The target was AER144Cp from Eremothecium.

Target sequence: MSDKGAGVRNGHARFGVLDVVRMAIGAGIGLWLLAKAGAWMGLQPRVSRDRGADLQPSQYWAEHGMEIPHVFTATELSQYSAGTGGTRPVLLAVLGHVYEVTRAPRLYGTKGPYRRFTGRDCSNLFGYAMWELGAMRAAACSSNVSNTTEVQLQRIRGWQRFYQERYPYVGVLV

Starting minibinder sequence: NIIVIISKVIKDFLTDLEYFLFDYIQENSDDDDDEVEEILEIAGRFALEFKKIYDKLKDYLKSQ

The two are predicted to dock like this:
């Protein structure tokens, strides 16, 4: 039998042409990112500039006679999920702290990829890295982080800080 | 050791990339919704390649 068959299928010594293209794309993207390292520092300050107005809770709470910070039950929080409609804000909780994410409908709206986080505390799911999206989508939402690794817990705490810096804080979940 | 420095740069970059993508997406709230999931999946594949490089560098350092 022909050892040439494995190496010369359709006249090519190896069928790694797609693999070579993928390595070149990865190397090119890597070089591009190294060149942009300083630009990312400049973009980071522009994007991360927080304002008091951006962190101010919406008027919904005052209009409904609710003081902020509010103490939510899980049942109460669930009434603020994406797609509940009307003037209700969209909420989520991280490590028992509740944030108003209404301003980011591309992420947390009715068609957003993070819609399932709304109206809930899915702290465990924030432990997954961006290359673990499949595992994150397969895992069940839980506020319990006792089964997470130390690396995952550090990620969860980082995300809680991310929300604290960018979204109105509206209360705690009990 | 330059390999230690490169490893730290890659780790810091991967952390910053996650937050940057979410900041960028939330600032563009009026754009088409169908693109967000594709952006996140492409970014995840891209980040995985850098994670693989990071892991190889760590394995090399342990072999010394």
């Amino acid at each position: 039998m022909s050892d040439k068959g494995a190496g010369v299928r359709n006249g090519h010594a190896r069928f790694g042409v797609l693999d070579v293209v993928r390595m070149a794309i990865g190397a090119g993207i890597g070089l591009w990112l190294l060149a942009k390292a300083g630009a990312w520092m400049g973009l980071q300050p522009r994007v991360s500039r927080d304002r008091g107005a951006d962190l101010q809770p919406s008027q919904y709470w005052a209009e409904h006679g609710m003081e902020i910070p509010h103490v939510f039950t899980a049942t109460e929080l669930s009434q603020y999920s994406a797609g509940t409609g009307g003037t209700r804000p969209v909420l989520l909780a991280v490590l028992g702290h509740v944030y108003e994410v209404t301003r980011a409908p591309r992420l947390y709206g009715t068609k957003g990829p993070y819609r399932r986080f709304t109206g809930r505390d899915c702290s465990n799911l924030f432990g997954y890295a961006m290359w673990e999206l499949g595992a994150m989508r397969a895992a069940a939402c839980s506020s319990n982080v006792s089964n997470t690794t130390e690396v995952q817990l550090q990620r969860i705490r980082g995300w809680q800080r991310f929300y604290q810096e960018r979204y109105p804080y509206v209360g705690v979940l009990v | 050791n330059i390999i230690v420095i490169i490893s730290k740069v890659i780790k810091d970059f991967l952390t910053d990339l996650e937050y940057f993508l979410f900041d960028y997406i939330q600032e563009n709230s009026d754009d088409d919704d169908d693109e967000v999931e594709e952006i996140l999946e492409i970014a995840g594949r891209f980040a995985l390649e850098f994670k693989k490089i990071y892991d190889k560098l760590k394995d090399y350092l342990k072999s010394q």

All structures and binding changes described here were computed from modelled interfaces, and none was measured.

The first candidate carried L21V and E38K, and the main point about this pair was that it strengthened the predicted interaction. Binder position 21, in the first helix, only grazed target Met130 as either leucine or valine, and position 38, in the second, had no steady contact. The backbone of binder Asp31 gained a hydrogen bond to target Arg106, but the substituted side chains offered no clear explanation. Both substitutions were kept, and this candidate became the current lead.

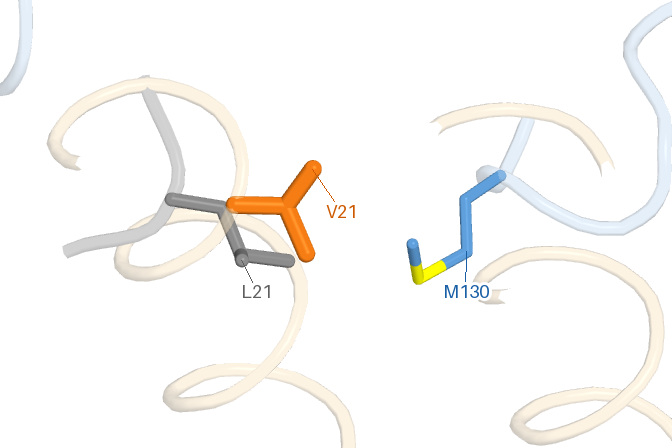
L21V beside target Met130, with the old side chain in gray, the new one in orange and target residues in blue. Each close-up shows one of several predicted models, with close polar atoms joined by dashes; the text follows the consensus of the predictions, so the two can differ.

D30E with L48M was probably a neutral change in predicted binding. Binder loop residue 30 lost its backbone hydrogen bond to target Arg106, while methionine at 48 lay against target Trp131 as leucine had. Either flexible hydrophobic side chain apparently suited that ring. Neither substitution was retained.

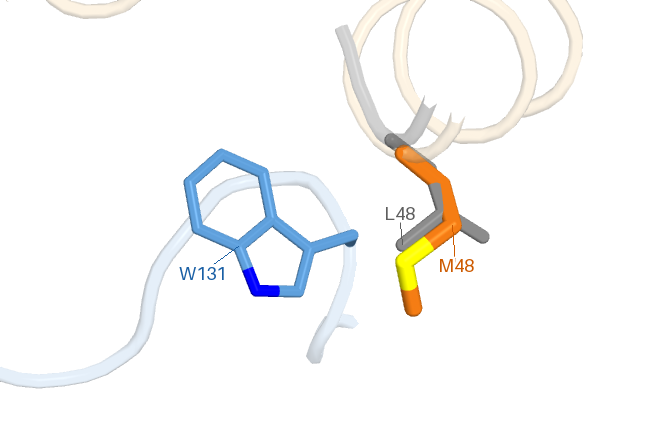
L48M beside target Trp131.

Introduced into the current lead, V21A and V36E severely impaired modelled binding and were dropped. Binder Ala21 still brushed target Met130. Glu36, in the second helix, kept valine's contacts with target Arg106 and Pro113 and added a salt bridge to the arginine. Desolvating a carboxylate beside the nonpolar proline may have cost more than the bridge returned, although the smaller residue at 21 could also have contributed.

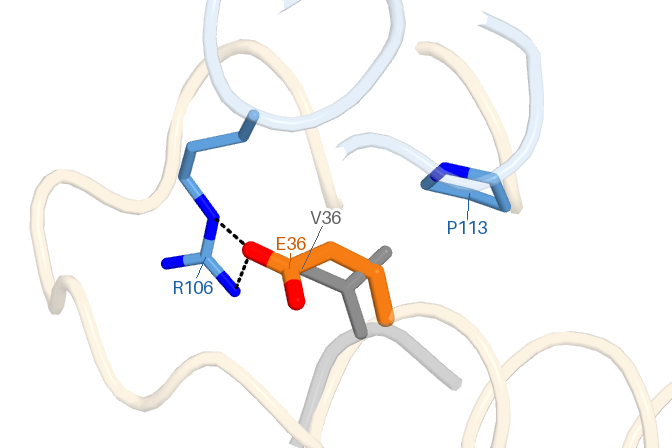
V36E beside target Arg106 and Pro113.

V9F and E18P seemed to enhance predicted affinity. Binder position 9 had no steady contact before or after. Glu18 had formed a hydrogen bond to the backbone of target Met130 and a salt bridge with target Arg155. Proline gave up both and nestled against target Met130 and Trp159 as the binder shifted. Although proline often disturbs helices, its compact ring may have suited this hydrophobic patch. The pair was carried forward.

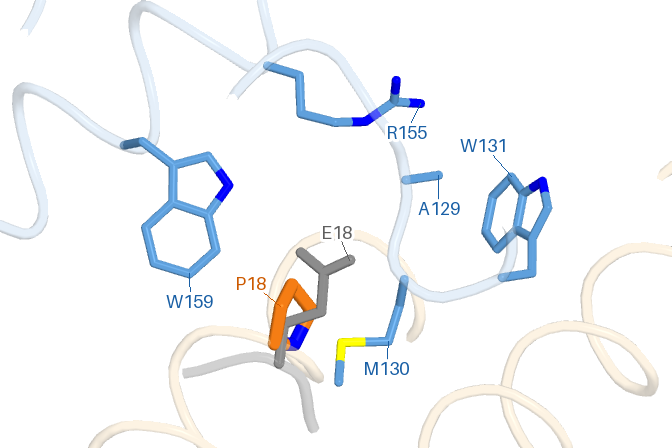
E18P with target Met130, Trp131, Arg155 and Trp159.

The V21P and G44R candidate was expected to bind the target worse. Binder Pro21 lost its faint contact with target Met130 and may have strained the first helix. In the second, Gly44 had skimmed target Met130 and Trp131, whereas arginine leaned on target Leu133, possibly too long and charged for that setting. Binder Glu37 also lost its salt bridge to target Arg137. The current lead stood.

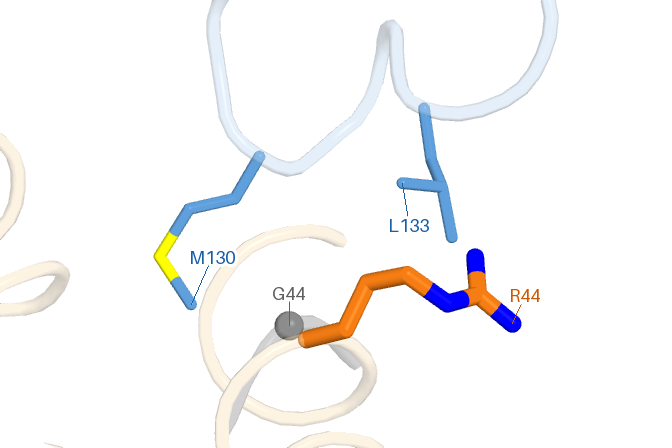
G44R beside target Met130 and Leu133.

With F22L and E37M applied, modelled binding was reduced, and both were discarded. Binder Leu22 touched the same target residues as phenylalanine (Leu107, Tyr114, Trp159 and Phe162) but presumably filled this aromatic pocket less well. Binder Met37 exchanged the salt bridge with target Arg137 for contact with target Pro113. Either change could have been responsible.

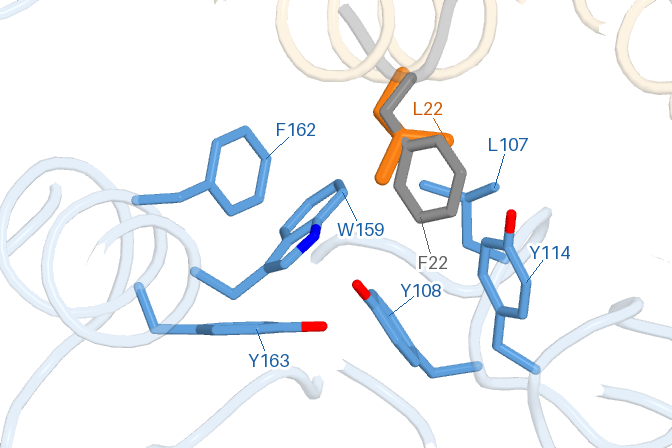
F22L among target Leu107, Tyr114, Trp159 and Phe162.

For D31L and G44S, the essential result was a stronger predicted interaction. Binder Ser44 hydrogen-bonded to the backbone of target Met130 and rested against target Leu133, suggesting that a small hydroxyl side chain fitted where arginine had not. In the loop, Leu31 kept the backbone hydrogen bond to target Arg106 but lost aspartate's packing and salt bridge there. Binder Asp33 took over the bridge in a shifted pose. Both substitutions entered the current lead.

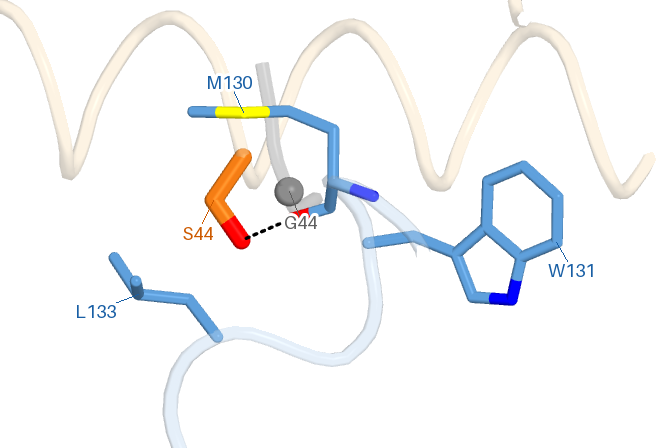
G44S with target Met130, Trp131 and Leu133.

F13V with D33P registered as a probably neutral change in computed binding and was not kept. Binder position 13 lost a marginal contact with target Trp32. Pro33, early in the second helix, stayed against target Lys111 but gave up the salt bridge to target Arg106 as the binder moved. That bridge therefore appeared dispensable.

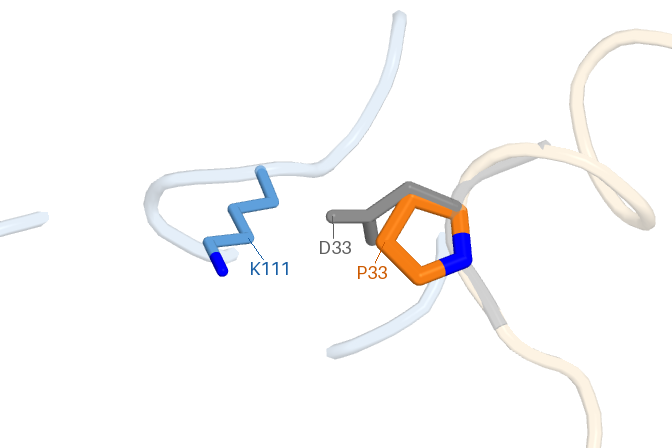
D33P near target Lys111, with the old binder laid onto the new pose.

Placed in the current lead, F9Y and D33E did not appreciably alter predicted binding. Binder position 9 traded a faint contact with target Leu33 for one with target Trp32. Binder Glu33 remained against target Lys111 without bridging to Arg106. New hydrogen bonds to target Arg103 and Arg106 accompanied a shift in pose but brought no net gain, and the pair was set aside.

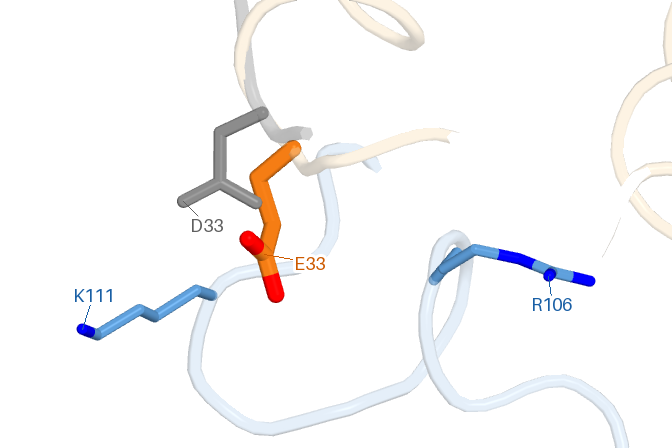
D33E near target Arg106 and Lys111.

F9V and E27D seemed to leave modelled affinity intact and were not adopted. Binder Val9 settled against target Ile29, while position 27 went from brushing target Val47 and Arg51 to brushing target Leu43. Tolerance of the return to valine hinted that the earlier gain had owed more to Pro18 than to Phe9.

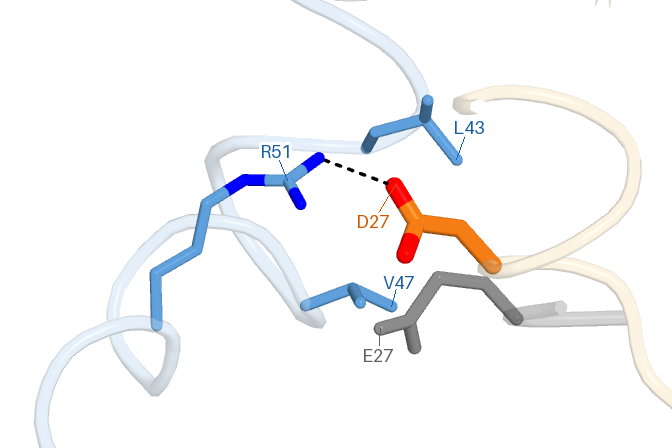
E27D near target Leu43, Val47 and Arg51.

The F13V and E27R candidate was predicted to bind about as well as the current lead, which stayed in place. The pose moved, and neither new side chain held a steady contact. Both positions had been peripheral, which probably explained why even a charge reversal was tolerated.

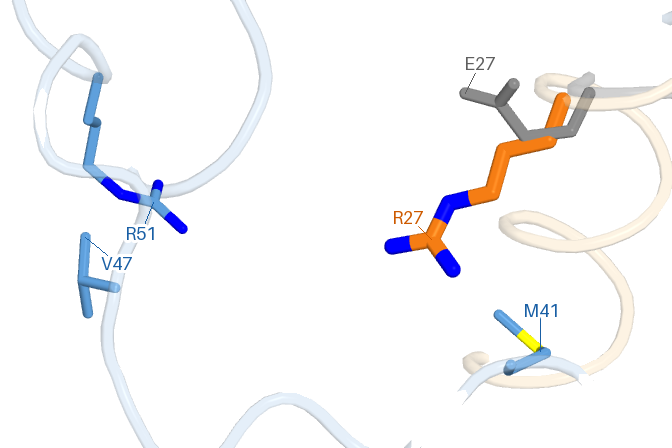
E27R near target Val47 and Arg51.

With D23H and E49R in place, binding was expected to be weaker. Binder Asp23, in the first helix, had lain against target Arg166 and formed a salt bridge with it, whereas histidine scarcely reached it. Binder position 49 had no steady contact in either form. The lost charge pair was the likelier cause, and a new one between binder Asp16 and target Lys36 in the shifted pose did not compensate. The candidate was dropped.

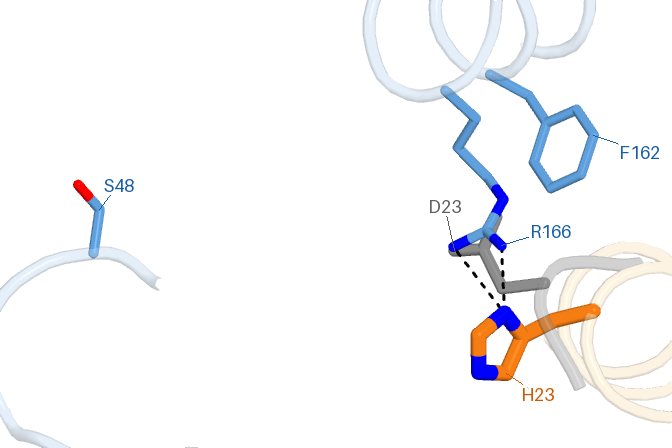
D23H near target Phe162 and Arg166.

What mattered about F9W and I25Q was that they greatly weakened the predicted interaction. Binder Trp9 only grazed target Gly28. Binder Gln25 stayed against target Leu107, as isoleucine had, and added a hydrogen bond to target Tyr114, while binder Leu40 moved from target Pro113 to Leu133. An amide was plausibly a poor partner for leucine, although the bulky tryptophan could not be excluded. Neither was kept.

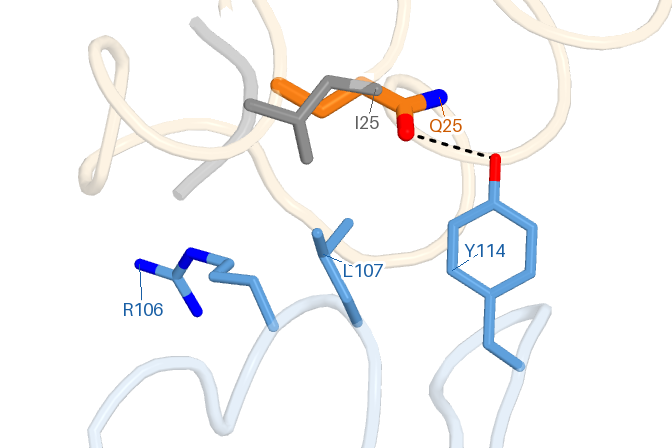
I25Q beside target Leu107 and Tyr114.

F9Y with Q26E was probably neutral for modelled binding and was not carried forward. Binder Tyr9 made no steady contact in the shifted pose. Binder Glu26 preserved glutamine's contact with target Ala104 and formed a salt bridge with target Arg103, but it also approached target Asp54. Attraction and repulsion may have cancelled.

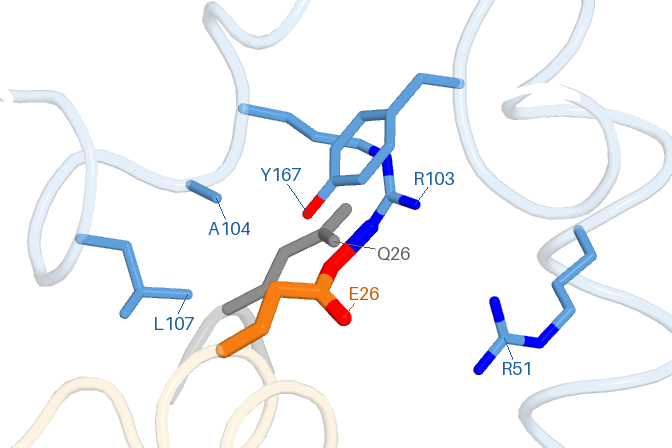
Q26E with target Arg103 and Ala104.

Added to the current lead, A43L and A47Y sharply impaired predicted binding. In the binder's second helix, Leu43 pressed on target Met130, which alanine had hardly touched, and Tyr47 took alanine's place against target Met130 and Trp131. The pose shifted, and binder Leu14 lost contact with Trp131. The added bulk probably crowded a closely fitted surface, and both alanines were retained.

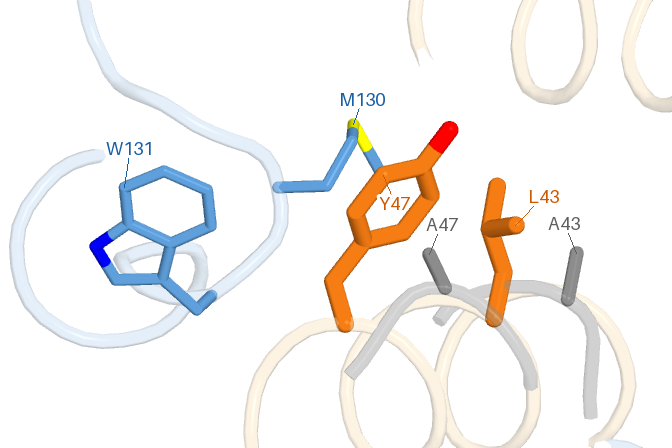
A47Y and A43L beside target Met130 and Trp131.

Y19F and V36Q seemed to diminish computed affinity greatly and were discarded. Binder Phe19 kept tyrosine's packing on target Gly158, Trp159 and Phe162 but lacked the hydroxyl that had bonded to the Gly158 backbone. Binder Gln36 left target Pro113 for Arg106, and binder Asp33 lost its salt bridge. The effects could not be separated, but a polar residue at 36 had again accompanied a large loss.

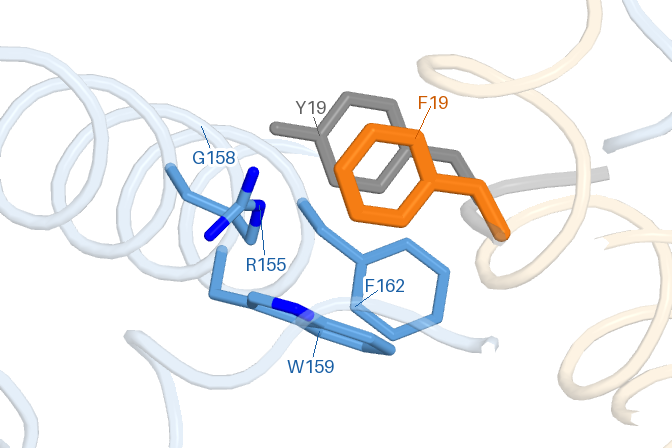
Y19F with target Gly158, Trp159 and Phe162.

The F9Y and F22K candidate was predicted to bind far worse and was also dropped. Binder Tyr9 had no steady contact and had been tolerated before, which pointed to position 22. Lysine hydrogen-bonded to target Tyr108 and Tyr163 and remained among target Tyr114, Trp159 and Phe162, but lost Leu107 as the pose shifted. Those bonds probably could not pay for burying a charge in place of an aromatic ring.

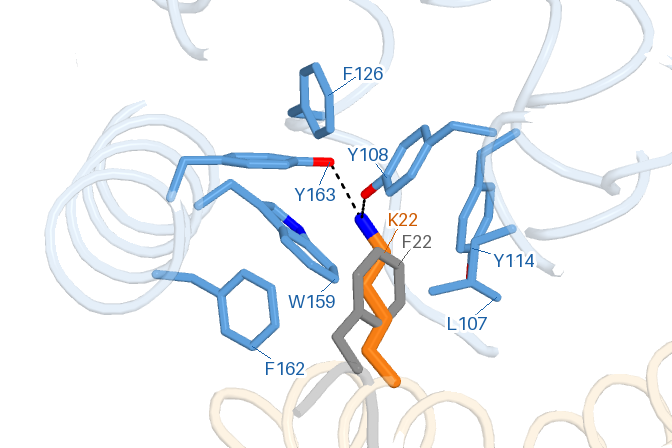
F22K among target Leu107, Tyr108, Tyr114, Trp159, Phe162 and Tyr163.

With I10Y and F50I applied, predicted binding was essentially maintained. Neither binder position had held a steady contact, and position 50 still had none. In a shifted pose, Tyr10 lay against target Ala27 and hydrogen-bonded to its backbone, yet this contact outside the main site apparently added little. The current lead was unchanged.

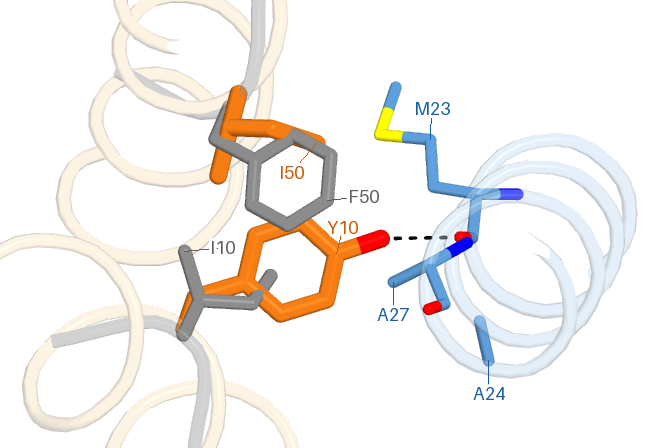
I10Y and F50I with target Met23, Ala24 and Ala27, with the old binder laid onto the new pose.

The lesson of S29Q and I53V was that they left the modelled interaction about as strong as before. Binder Ser29 had only skimmed target Arg106, whereas glutamine reached from the loop across target Ala104, Pro105 and Arg106 and bonded to the arginine's backbone. Binder Val53 newly brushed target Met23. As the pose moved, binder Lys56 paired with target Asp19 and binder Gln26 left target Ala104, so gains and losses may have balanced. Neither substitution was kept.

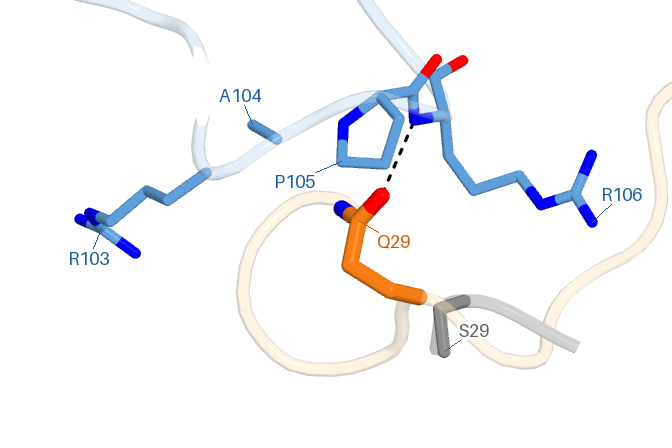
S29Q beside target Ala104, Pro105 and Arg106.

The best design overall carried V9F, E18P, L21V, D31L, E38K and G44S. It was predicted to bind far better than the starting minibinder, with a confidently modelled interface.

Final sequence: NIIVIISKFIKDFLTDLPYFVFDYIQENSDLDDDEVEKILEIASRFALEFKKIYDKLKDYLKSQ

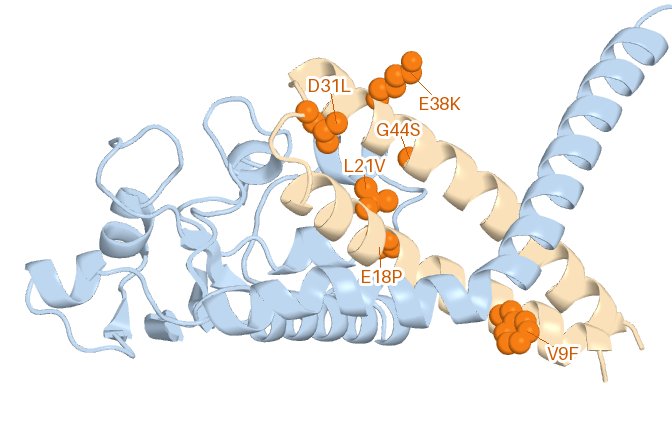
The final complex, with the target in pale blue, the binder in pale orange and side chains that differ from the start as orange spheres.

Because substitutions came in pairs, the preferences of single positions remained inferences. On the binder's first helix, the predictions favored Phe22 in the pocket formed by target Leu107, Tyr114, Trp159 and Phe162. Around it they favored compact Pro18, Tyr19 with its hydroxyl on the target Gly158 backbone, hydrophobic Ile25 against target Leu107, and acidic Asp23 opposite target Arg166.

On the second helix, they favored nonpolar Val36 and Leu40 over target Pro113 and Tyr114, and acidic Glu37 opposite target Arg137. Near target Met130 and Trp131 they favored small side chains, with alanine at 43 and 47 and a hydrogen-bonding serine at 44, while binder Leu14, Leu48 and Lys51 covered the tryptophan. Binder positions 13, 27 and 33 appeared tolerant. The predictions argued against bulk at 43, 44 and 47, against removing the acids at 23 and 37, and against polar or charged residues at 22, 25 and 36, even when these made new hydrogen bonds or salt bridges.